# Fitting a minibinder to a bacterial rhodanese domain

This site posed a mixed chemical problem. Tryptophan rings, which favor being covered, lay among acidic and basic side chains that are costly to strip of water unless they find a partner. The target was a bacterial rhodanese domain-containing protein, and the binder was an 85-residue minibinder. All structures and binding effects here came from computer prediction, not bench experiments.

Target sequence: MSHTPARPPAEGYAGDVSPEQAWAWVQAGEAVLIDVRSDAEREWVGYVPGAIGLAWKQWPGMTLNPAFDTGLQAAASAAPDKKLVLLCRSGVRSIAAARRATELGLSAYNILEGFEGDADAQGHRGRLGGWRYRGLPWKQY

Starting binder: MVKYVRVVPFKFKEYNAFFAIDDEGNSHIYATKTAEVFEDIDEEEIAIFLNAPGTSEYPSKYSDEKIIKLGKQLLEAELDDQKEQ

Backbone model:
Amino acid sequence: MSHTPARPPAEGYAGDVSPEQAWAWVQAGEAVLIDVRSDAEREWVGYVPGAIGLAWKQWPGMTLNPAFDTGLQAAASAAPDKKLVLLCRSGVRSIAAARRATELGLSAYNILEGFEGDADAQGHRGRLGGWRYRGLPWKQY
Amino acid sequence: MVKYVRVVPFKFKEYNAFFAIDDEGNSHIYATKTAEVFEDIDEEEIAIFLNAPGTSEYPSKYSDEKIIKLGKQLLEAELDDQKEQ
Repeated sequence: MSHTPARPPAEGYAGDVSPEQAWAWVQAGEAVLIDVRSDAEREWVGYVPGAIGLAWKQWPGMTLNPAFDTGLQAAASAAPDKKLVLLCRSGVRSIAAARRATELGLSAYNILEGFEGDADAQGHRGRLGGWRYRGLPWKQY
Repeated sequence: MVKYVRVVPFKFKEYNAFFAIDDEGNSHIYATKTAEVFEDIDEEEIAIFLNAPGTSEYPSKYSDEKIIKLGKQLLEAELDDQKEQ
């Protein structure tokens, strides 16, 4: 039985994982994937089928989503034996969301690179990394 | 050369913004403080650029009103991300 890679020391959350590792856990029934991007991003850029949409910040003003804590707790309660793996655009916003999960007594991982990854030299996302770039399952409306 | 089949201009904060859909269905959002029409955009003066791949029908089925609402939400999220980086 292969050991998963050692988790780095948590900076207030369970750790970072690659998109491929997060997907492997989801496929094994070991993780719940939570997309913390805004509704507009999921609508426009694309989404992961089966992921729970739970925006970290909301329109208007991109203020913290008042339903975030309750939604995260509900997701955790529905699957108490599973890891929470959080997906954002490029792997930055989901760190804040994962730290909030720890404050709530939950354990959550950040998915490196997010859905779209970093922008290239021409400003285009989806060409250097991310869930979509790596060929993992995703859809557009 | 990219051919755009739909361009929806809108105002967003201090920017002139443009939601542009090309002939392959890809979407591009440009925000600039200088150009007032899409054709005048100088690449070096683009303040915000967002892109999404798509189908030929995905964003083109929206009314201008819905496109503007979506574009404003996307630009606001980008500005917030830049402040949080």

At the start, the binder's strands gathered around target W44, while its second helix ran past target A40, W59 and M62 toward the basic K57, R89 and R93. Each round mutated the best design so far.

## Round 1: positions 53, 70 and 76

Mutating P to V at position 53, L to F at position 70 and E to F at position 76 was predicted to render the binder far less potent than the starting design. Loop residue P53 had touched target R132, while helix residues L70 and E76 had lain against target W44 and W59, respectively. The variant had no reliable pose, so contacts could not explain the loss.

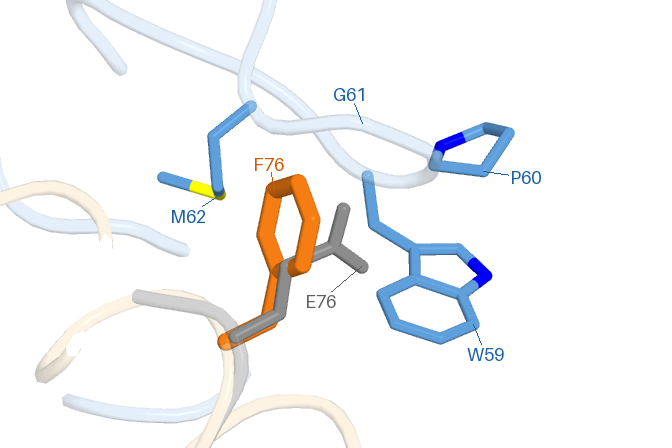
E to F at position 76, overlaid on the earlier pose near target W59, G61 and M62, with the old side chain gray, the new one orange and target residues blue. Each close-up shows one of several predicted models, with close polar atoms joined by dashes; a bond that most other predictions lack is treated as absent in the text.

## Round 2: position 52

Against the starting design, A to Y at position 52 likely lost on predicted binding. This strand residue touched target W44 and V45 before and after, but binder I29 and L50 came off W44 as other residues moved onto it. The bulky ring may have disturbed the fit around the tryptophan.

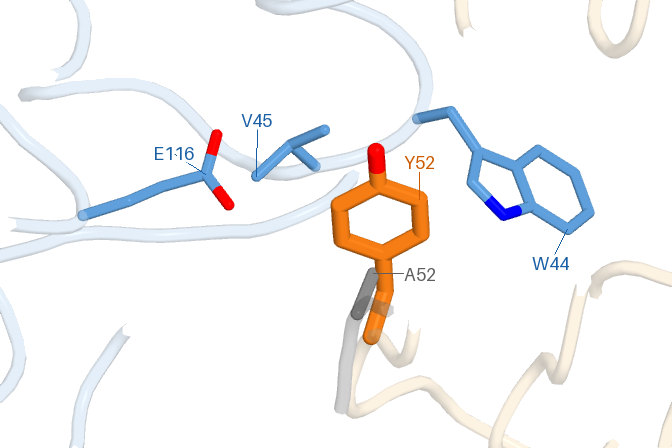
A to Y at position 52, with target W44, V45 and E116.

## Round 3: position 81

With D to E at position 81, computed affinity came out about even with the starting design, which stayed in place. Both acids formed salt bridges from the second helix to target R89 and R93. Those flexible arginines could presumably accommodate either length.

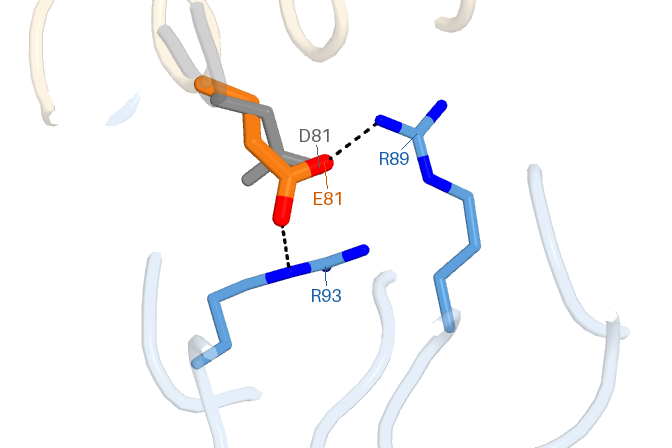
D to E at position 81, with target R89 and R93.

## Round 4: positions 27, 73 and 76

Changing S to N at position 27, Q to N at position 73 and E to A at position 76 left the modelled binder far less potent. Both asparagines kept their predecessors' contacts, including the strand's hydrogen bond to target W44. A76 still touched target W59 but lost M62 and the hydrogen bond to the G61 backbone. That made it the natural suspect, though it was not tested alone.

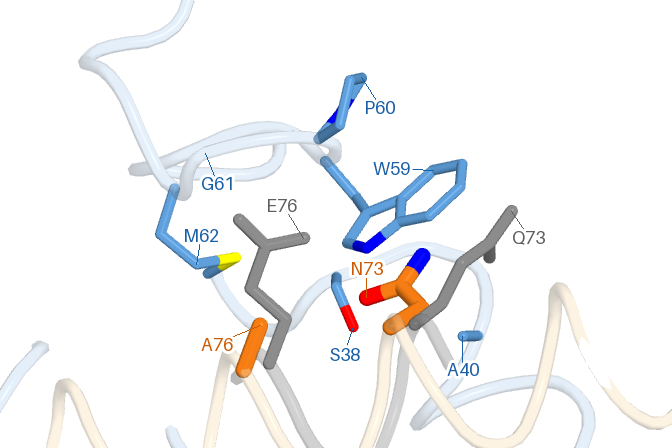
E to A at position 76 and Q to N at position 73, with target A40, W59, G61 and M62.

## Round 5: position 70

On its own, L to F at position 70 was predicted to lose to the starting design. The leucine had nestled against target A40 and W44, whereas the phenylalanine met E43 instead. A rigid ring apparently fitted this spot poorly, trading nonpolar neighbors for an acidic one.

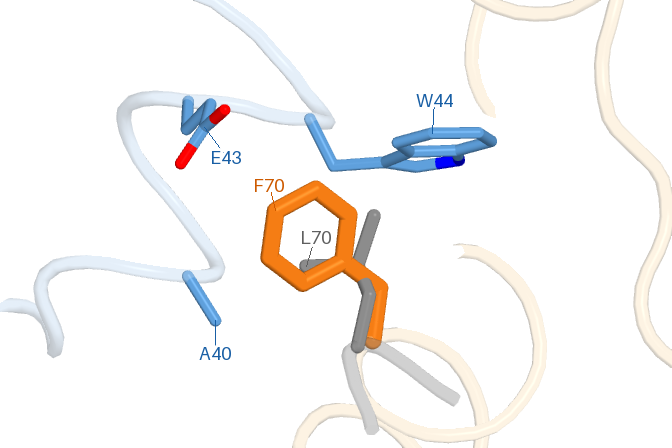
L to F at position 70, with target A40, E43 and W44.

## Round 6: positions 73, 77 and 80

With Q to I at position 73, A to P at position 77 and D to V at position 80, expected affinity fell far behind. These helix residues had covered target A40, W59 and M62, and D80 had paired with target K57. No trustworthy pose emerged. Proline disrupts helices and valine cannot form a salt bridge, so either may have contributed.

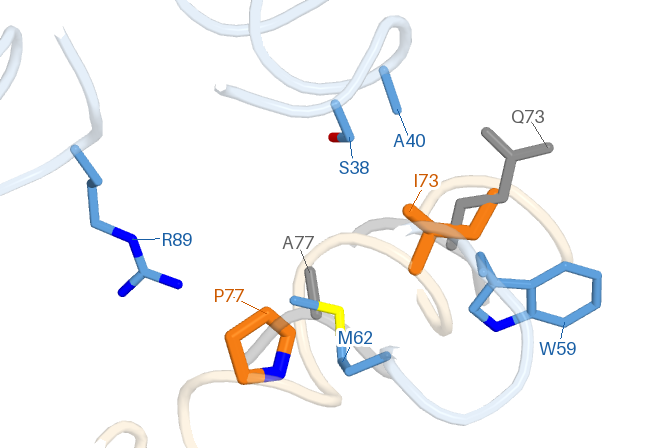
Q to I at position 73 and A to P at position 77, with target A40, W59 and M62.

## Round 7: position 29

Trimming I to V at position 29 made the binder less potent in the prediction. This strand residue touched target W44 either way, so the contacts offered no clear explanation. Perhaps isoleucine's shape filled the space beside the ring better.

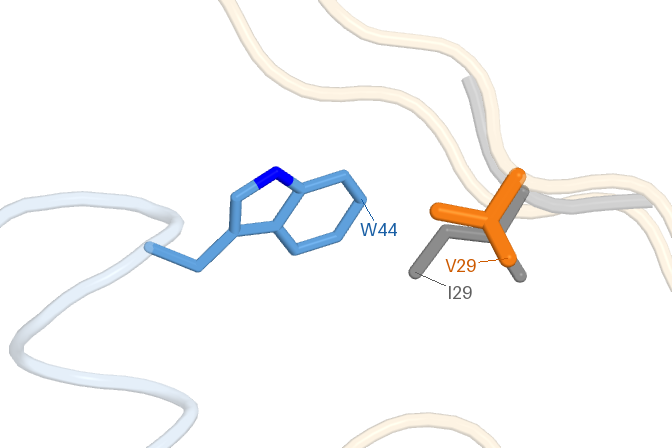
I to V at position 29, with target W44.

## Round 8: position 78

Against the starting design, E to D at position 78 won on predicted binding and became the best design so far. The helix kept its salt bridge to target R89, while binder A52 lost touch with target V45. The contacts did not explain the gain, although a shorter acid may give up less freedom when it pairs.

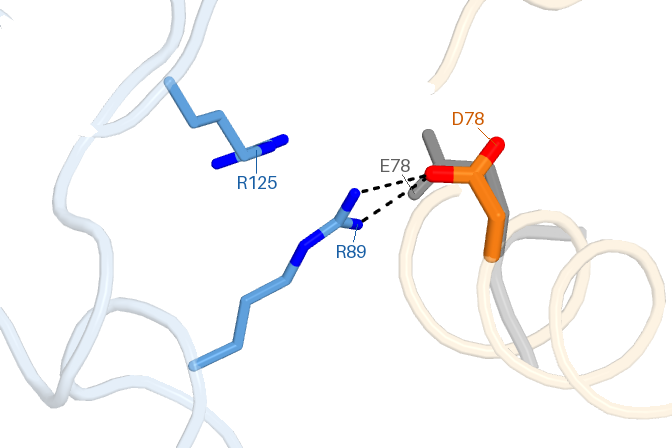
E to D at position 78, with target R89 and R125.

## Round 9: positions 29, 62 and 66

Computed affinity came out behind the best design so far with I to L at position 29, Y to L at position 62 and K to M at position 66. L29 only grazed target W44. Loop residue L62 could not replace the tyrosine's hydrogen bond to target E43, and M66 lost the lysine's faint contact there. Any of these could have mattered.

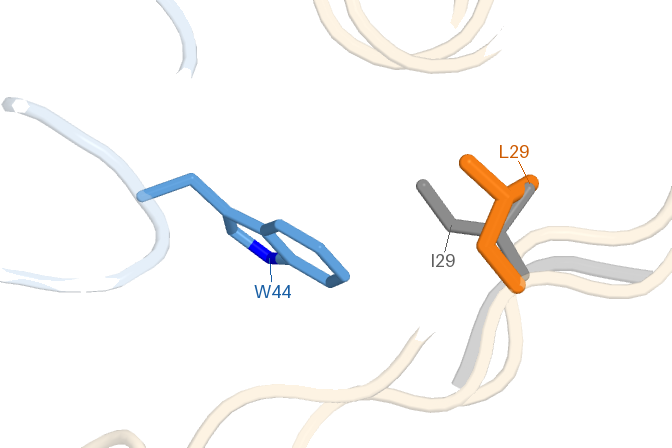
I to L at position 29, with target W44.

## Round 10: positions 19, 52 and 85

Mutating F to Y at position 19, A to L at position 52 and Q to M at position 85 was expected to reduce potency. Both strand positions still touched target W44, but the binder's last residue left target V92. Binder S27 and L50 also lost W44, resembling the rearrangement in round 2. Extra bulk at 52 was a plausible but unisolated cause.

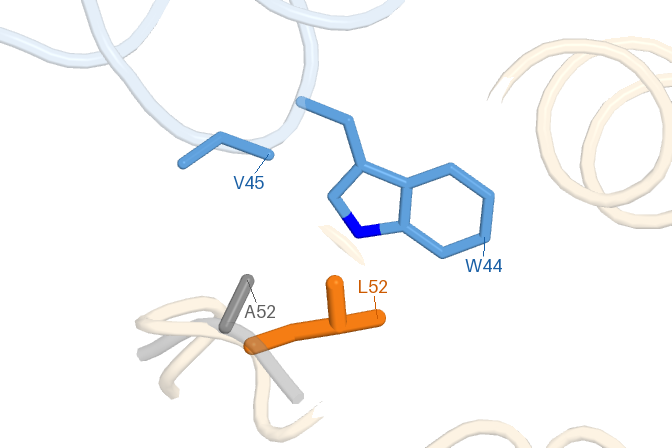
A to L at position 52, with target W44 and V45.

## Round 11: position 50

Against the best design so far, L to Q at position 50 lost on modelled binding. The leucine had rested on target W44. The glutamine lay by target H124 instead, its backbone hydrogen bonding to R132, and binder N51 lost its hold on target H124 and R125. Removing a nonpolar contact from the tryptophan seemingly let the strand shift.

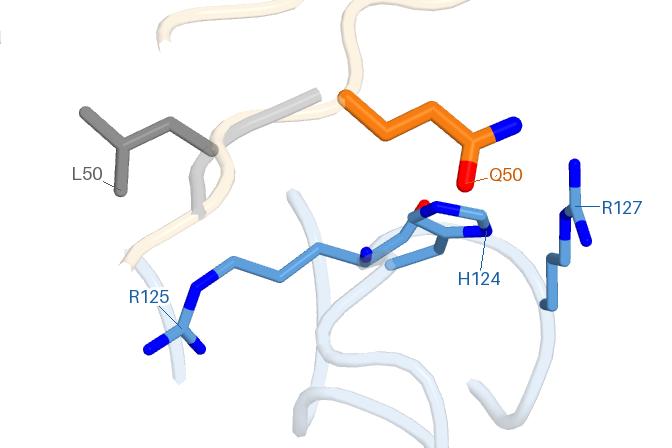
L to Q at position 50, with the old binder overlaid on the new pose near target H124, R125 and R127.

## Round 12: positions 55, 58 and 77

With T to S at position 55, Y to L at position 58 and A to V at position 77, predicted affinity came out far ahead. This became the best design so far, carrying D78 with it.

In the loop, T55 had only brushed target Q140, whereas S55 settled against W44, and the backbone of binder G54 gained a hydrogen bond to Q140. In the first helix, L58 gave up the tyrosine's hydrogen bonds to the target backbone and its contact with W44, but still touched E43. In the second helix, V77 reached target E41 as well as M62.

Smaller residues may have let the loop sit closer while valine filled spare room, but no mutation could be credited individually. The gain came even though binder D81 now sat near the like-charged target E41.

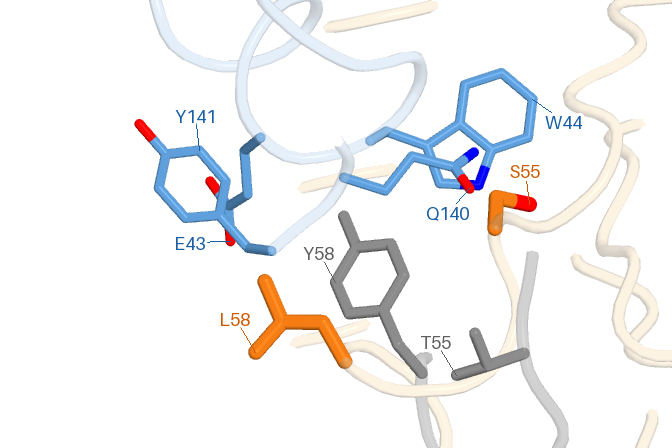
Y to L at position 58 and T to S at position 55, with target E43, W44, Q140 and Y141.

## Round 13: positions 28, 76 and 80

Changing H to Q at position 28, E to D at position 76 and D to S at position 80 lowered predicted potency relative to the new best design so far. Strand position 28 stayed marginal to target W44. D76 lost the glutamate's hydrogen bond to target W59, and S80 replaced the salt bridge to target K57 with a hydrogen bond. Either polar change could have been costly.

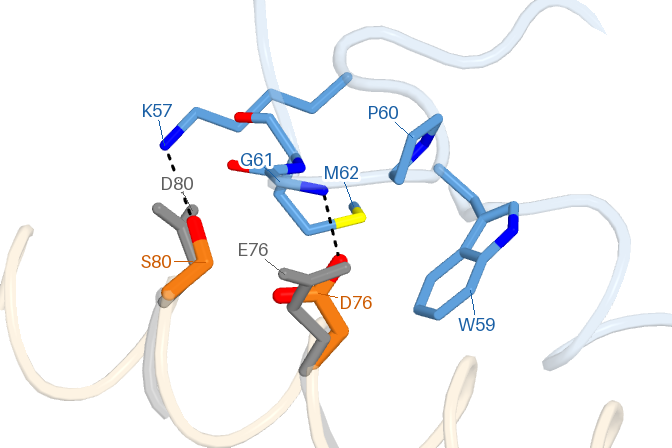
E to D at position 76 and D to S at position 80, with target K57, W59, G61 and M62.

## Round 14: positions 27, 70 and 73

Together, S to D at position 27, L to H at position 70 and Q to E at position 73 lost heavily on computed binding. D27 dropped the hydrogen bond to target W44. H70 made one but left target A40, while E73 kept the glutamine's contacts. Placing charges beside largely nonpolar surface may have carried a desolvation cost.

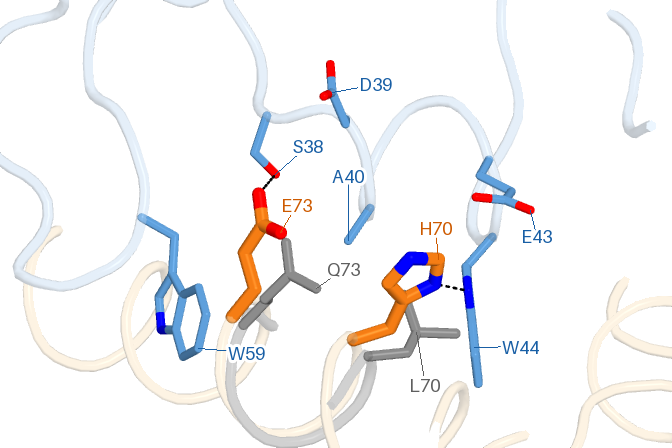
L to H at position 70 and Q to E at position 73, with target A40, W44 and W59.

## Round 15: position 76

With E to D at position 76 alone, modelled affinity came out far behind. The aspartate hydrogen bonded to the backbone of target G61 and M62 but no longer to W59, and binder I29, F49 and N51 lost contacts elsewhere. Glutamate's extra reach seemed important for seating the binder. Why the same mutation cost less in round 13 was unclear.

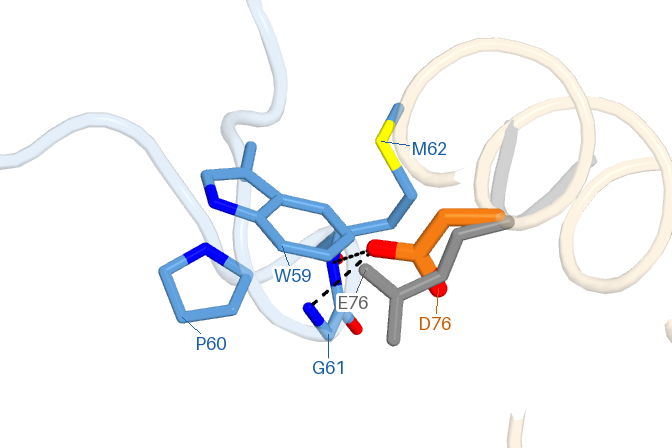
E to D at position 76, with target W59, P60, G61 and M62.

## Round 16: positions 69, 76 and 84

Mutating K to R at position 69, E to Y at position 76 and E to Q at position 84 was predicted to make the binder far less potent. Along the helix, R69 left target W59, and Q84 gave up the salt bridge to target K57. Y76 touched W59 but lost G61, M62 and the glutamate's hydrogen bonds. Stripping polar links probably hurt, though the blame could not be divided.

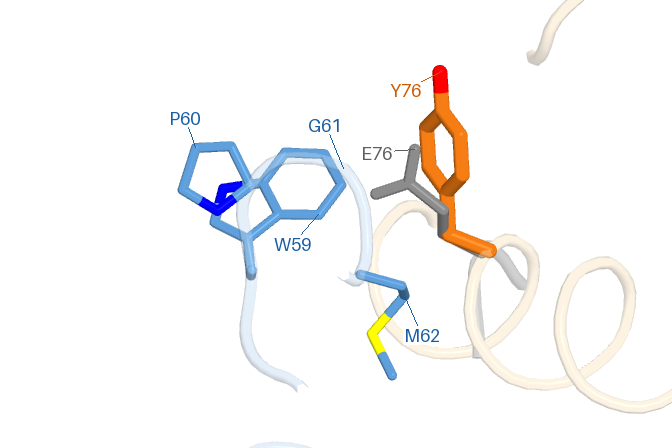
E to Y at position 76, with target W59, P60, G61 and M62.

## Round 17: position 45

Against the best design so far, E to N at position 45 lost on expected binding. Neither version of this binder loop residue made lasting contact with the target. Binder S55 and L58 slipped off target W44 and E43, respectively, but the contacts did not reveal why.

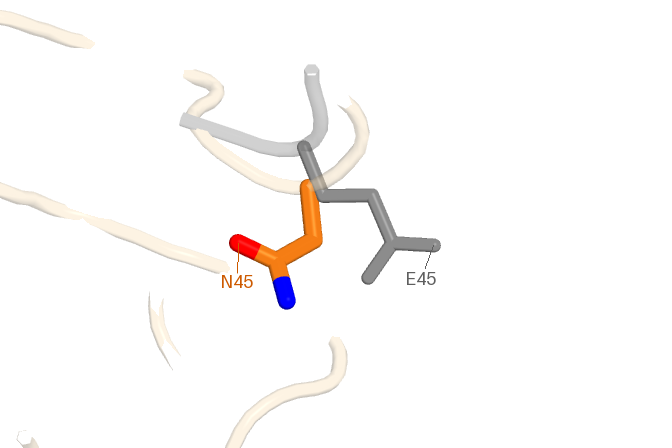
E to N at position 45, with no target residue near enough to draw.

## Round 18: positions 62, 70 and 80

With Y to F at position 62, L to Y at position 70 and D to Y at position 80, predicted affinity fell far behind. F62 lost the hydrogen bond to target E43 and moved to W44. Y70 bonded to E43 but left target A40, and Y80 lay against target K57 without a salt bridge. The new rings seemingly made poor substitutes, as binder S27 and I29 also lost W44.

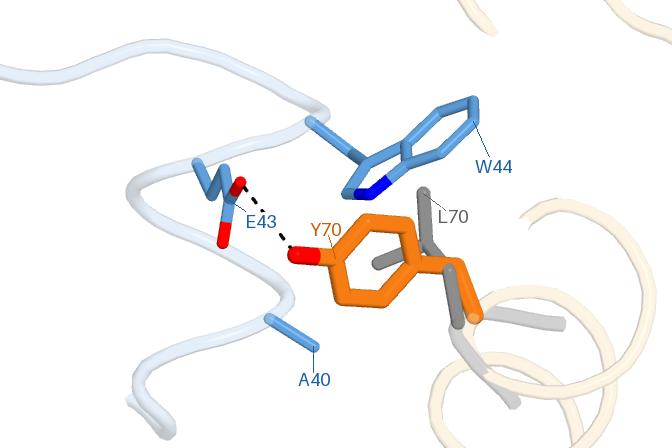
L to Y at position 70, with target A40, E43 and W44.

## What the predictions favor for this target

The overall best design came from round 12, with a confidently modelled interface and predicted binding far better than the start. It carried E to D at position 78, T to S at position 55, Y to L at position 58 and A to V at position 77.

Final binder: MVKYVRVVPFKFKEYNAFFAIDDEGNSHIYATKTAEVFEDIDEEEIAIFLNAPGSSELPSKYSDEKIIKLGKQLLEVDLDDQKEQ

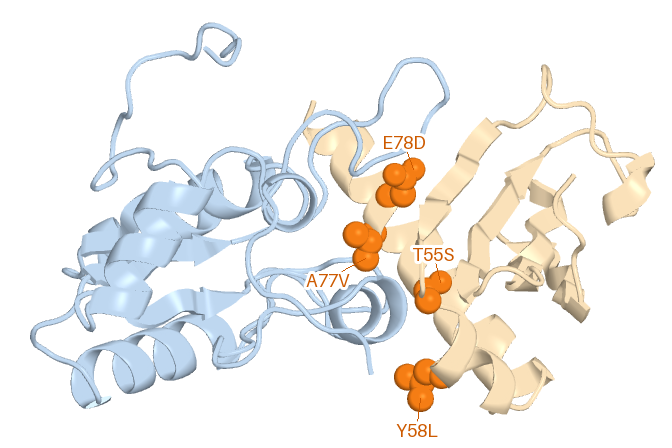
The final complex, with the target pale blue, the binder pale orange and side chains that differ from the start as orange spheres.

The predictions favored a close, mostly nonpolar fit around target W44, supplied by binder F19, I29, L50, A52 and L70, with a hydrogen bond from S27. Nearby, they favored S55, L58 and V77 as a set, and keeping the hydroxyl of binder Y62 for target E43.

Along the second helix, they favored glutamate at 76, long enough to hydrogen bond to both target W59 and the G61 backbone. The target's basic patch was best met with acids: aspartate at 78 for R89, either acid at 81 for R89 and R93, and D80 and E84 for K57, although those last two were only changed in combinations.

The changes to avoid, by these predictions, were extra bulk at 52, rings at 70, a polar residue at 50, valine or leucine at 29, and any of the tested replacements for E76.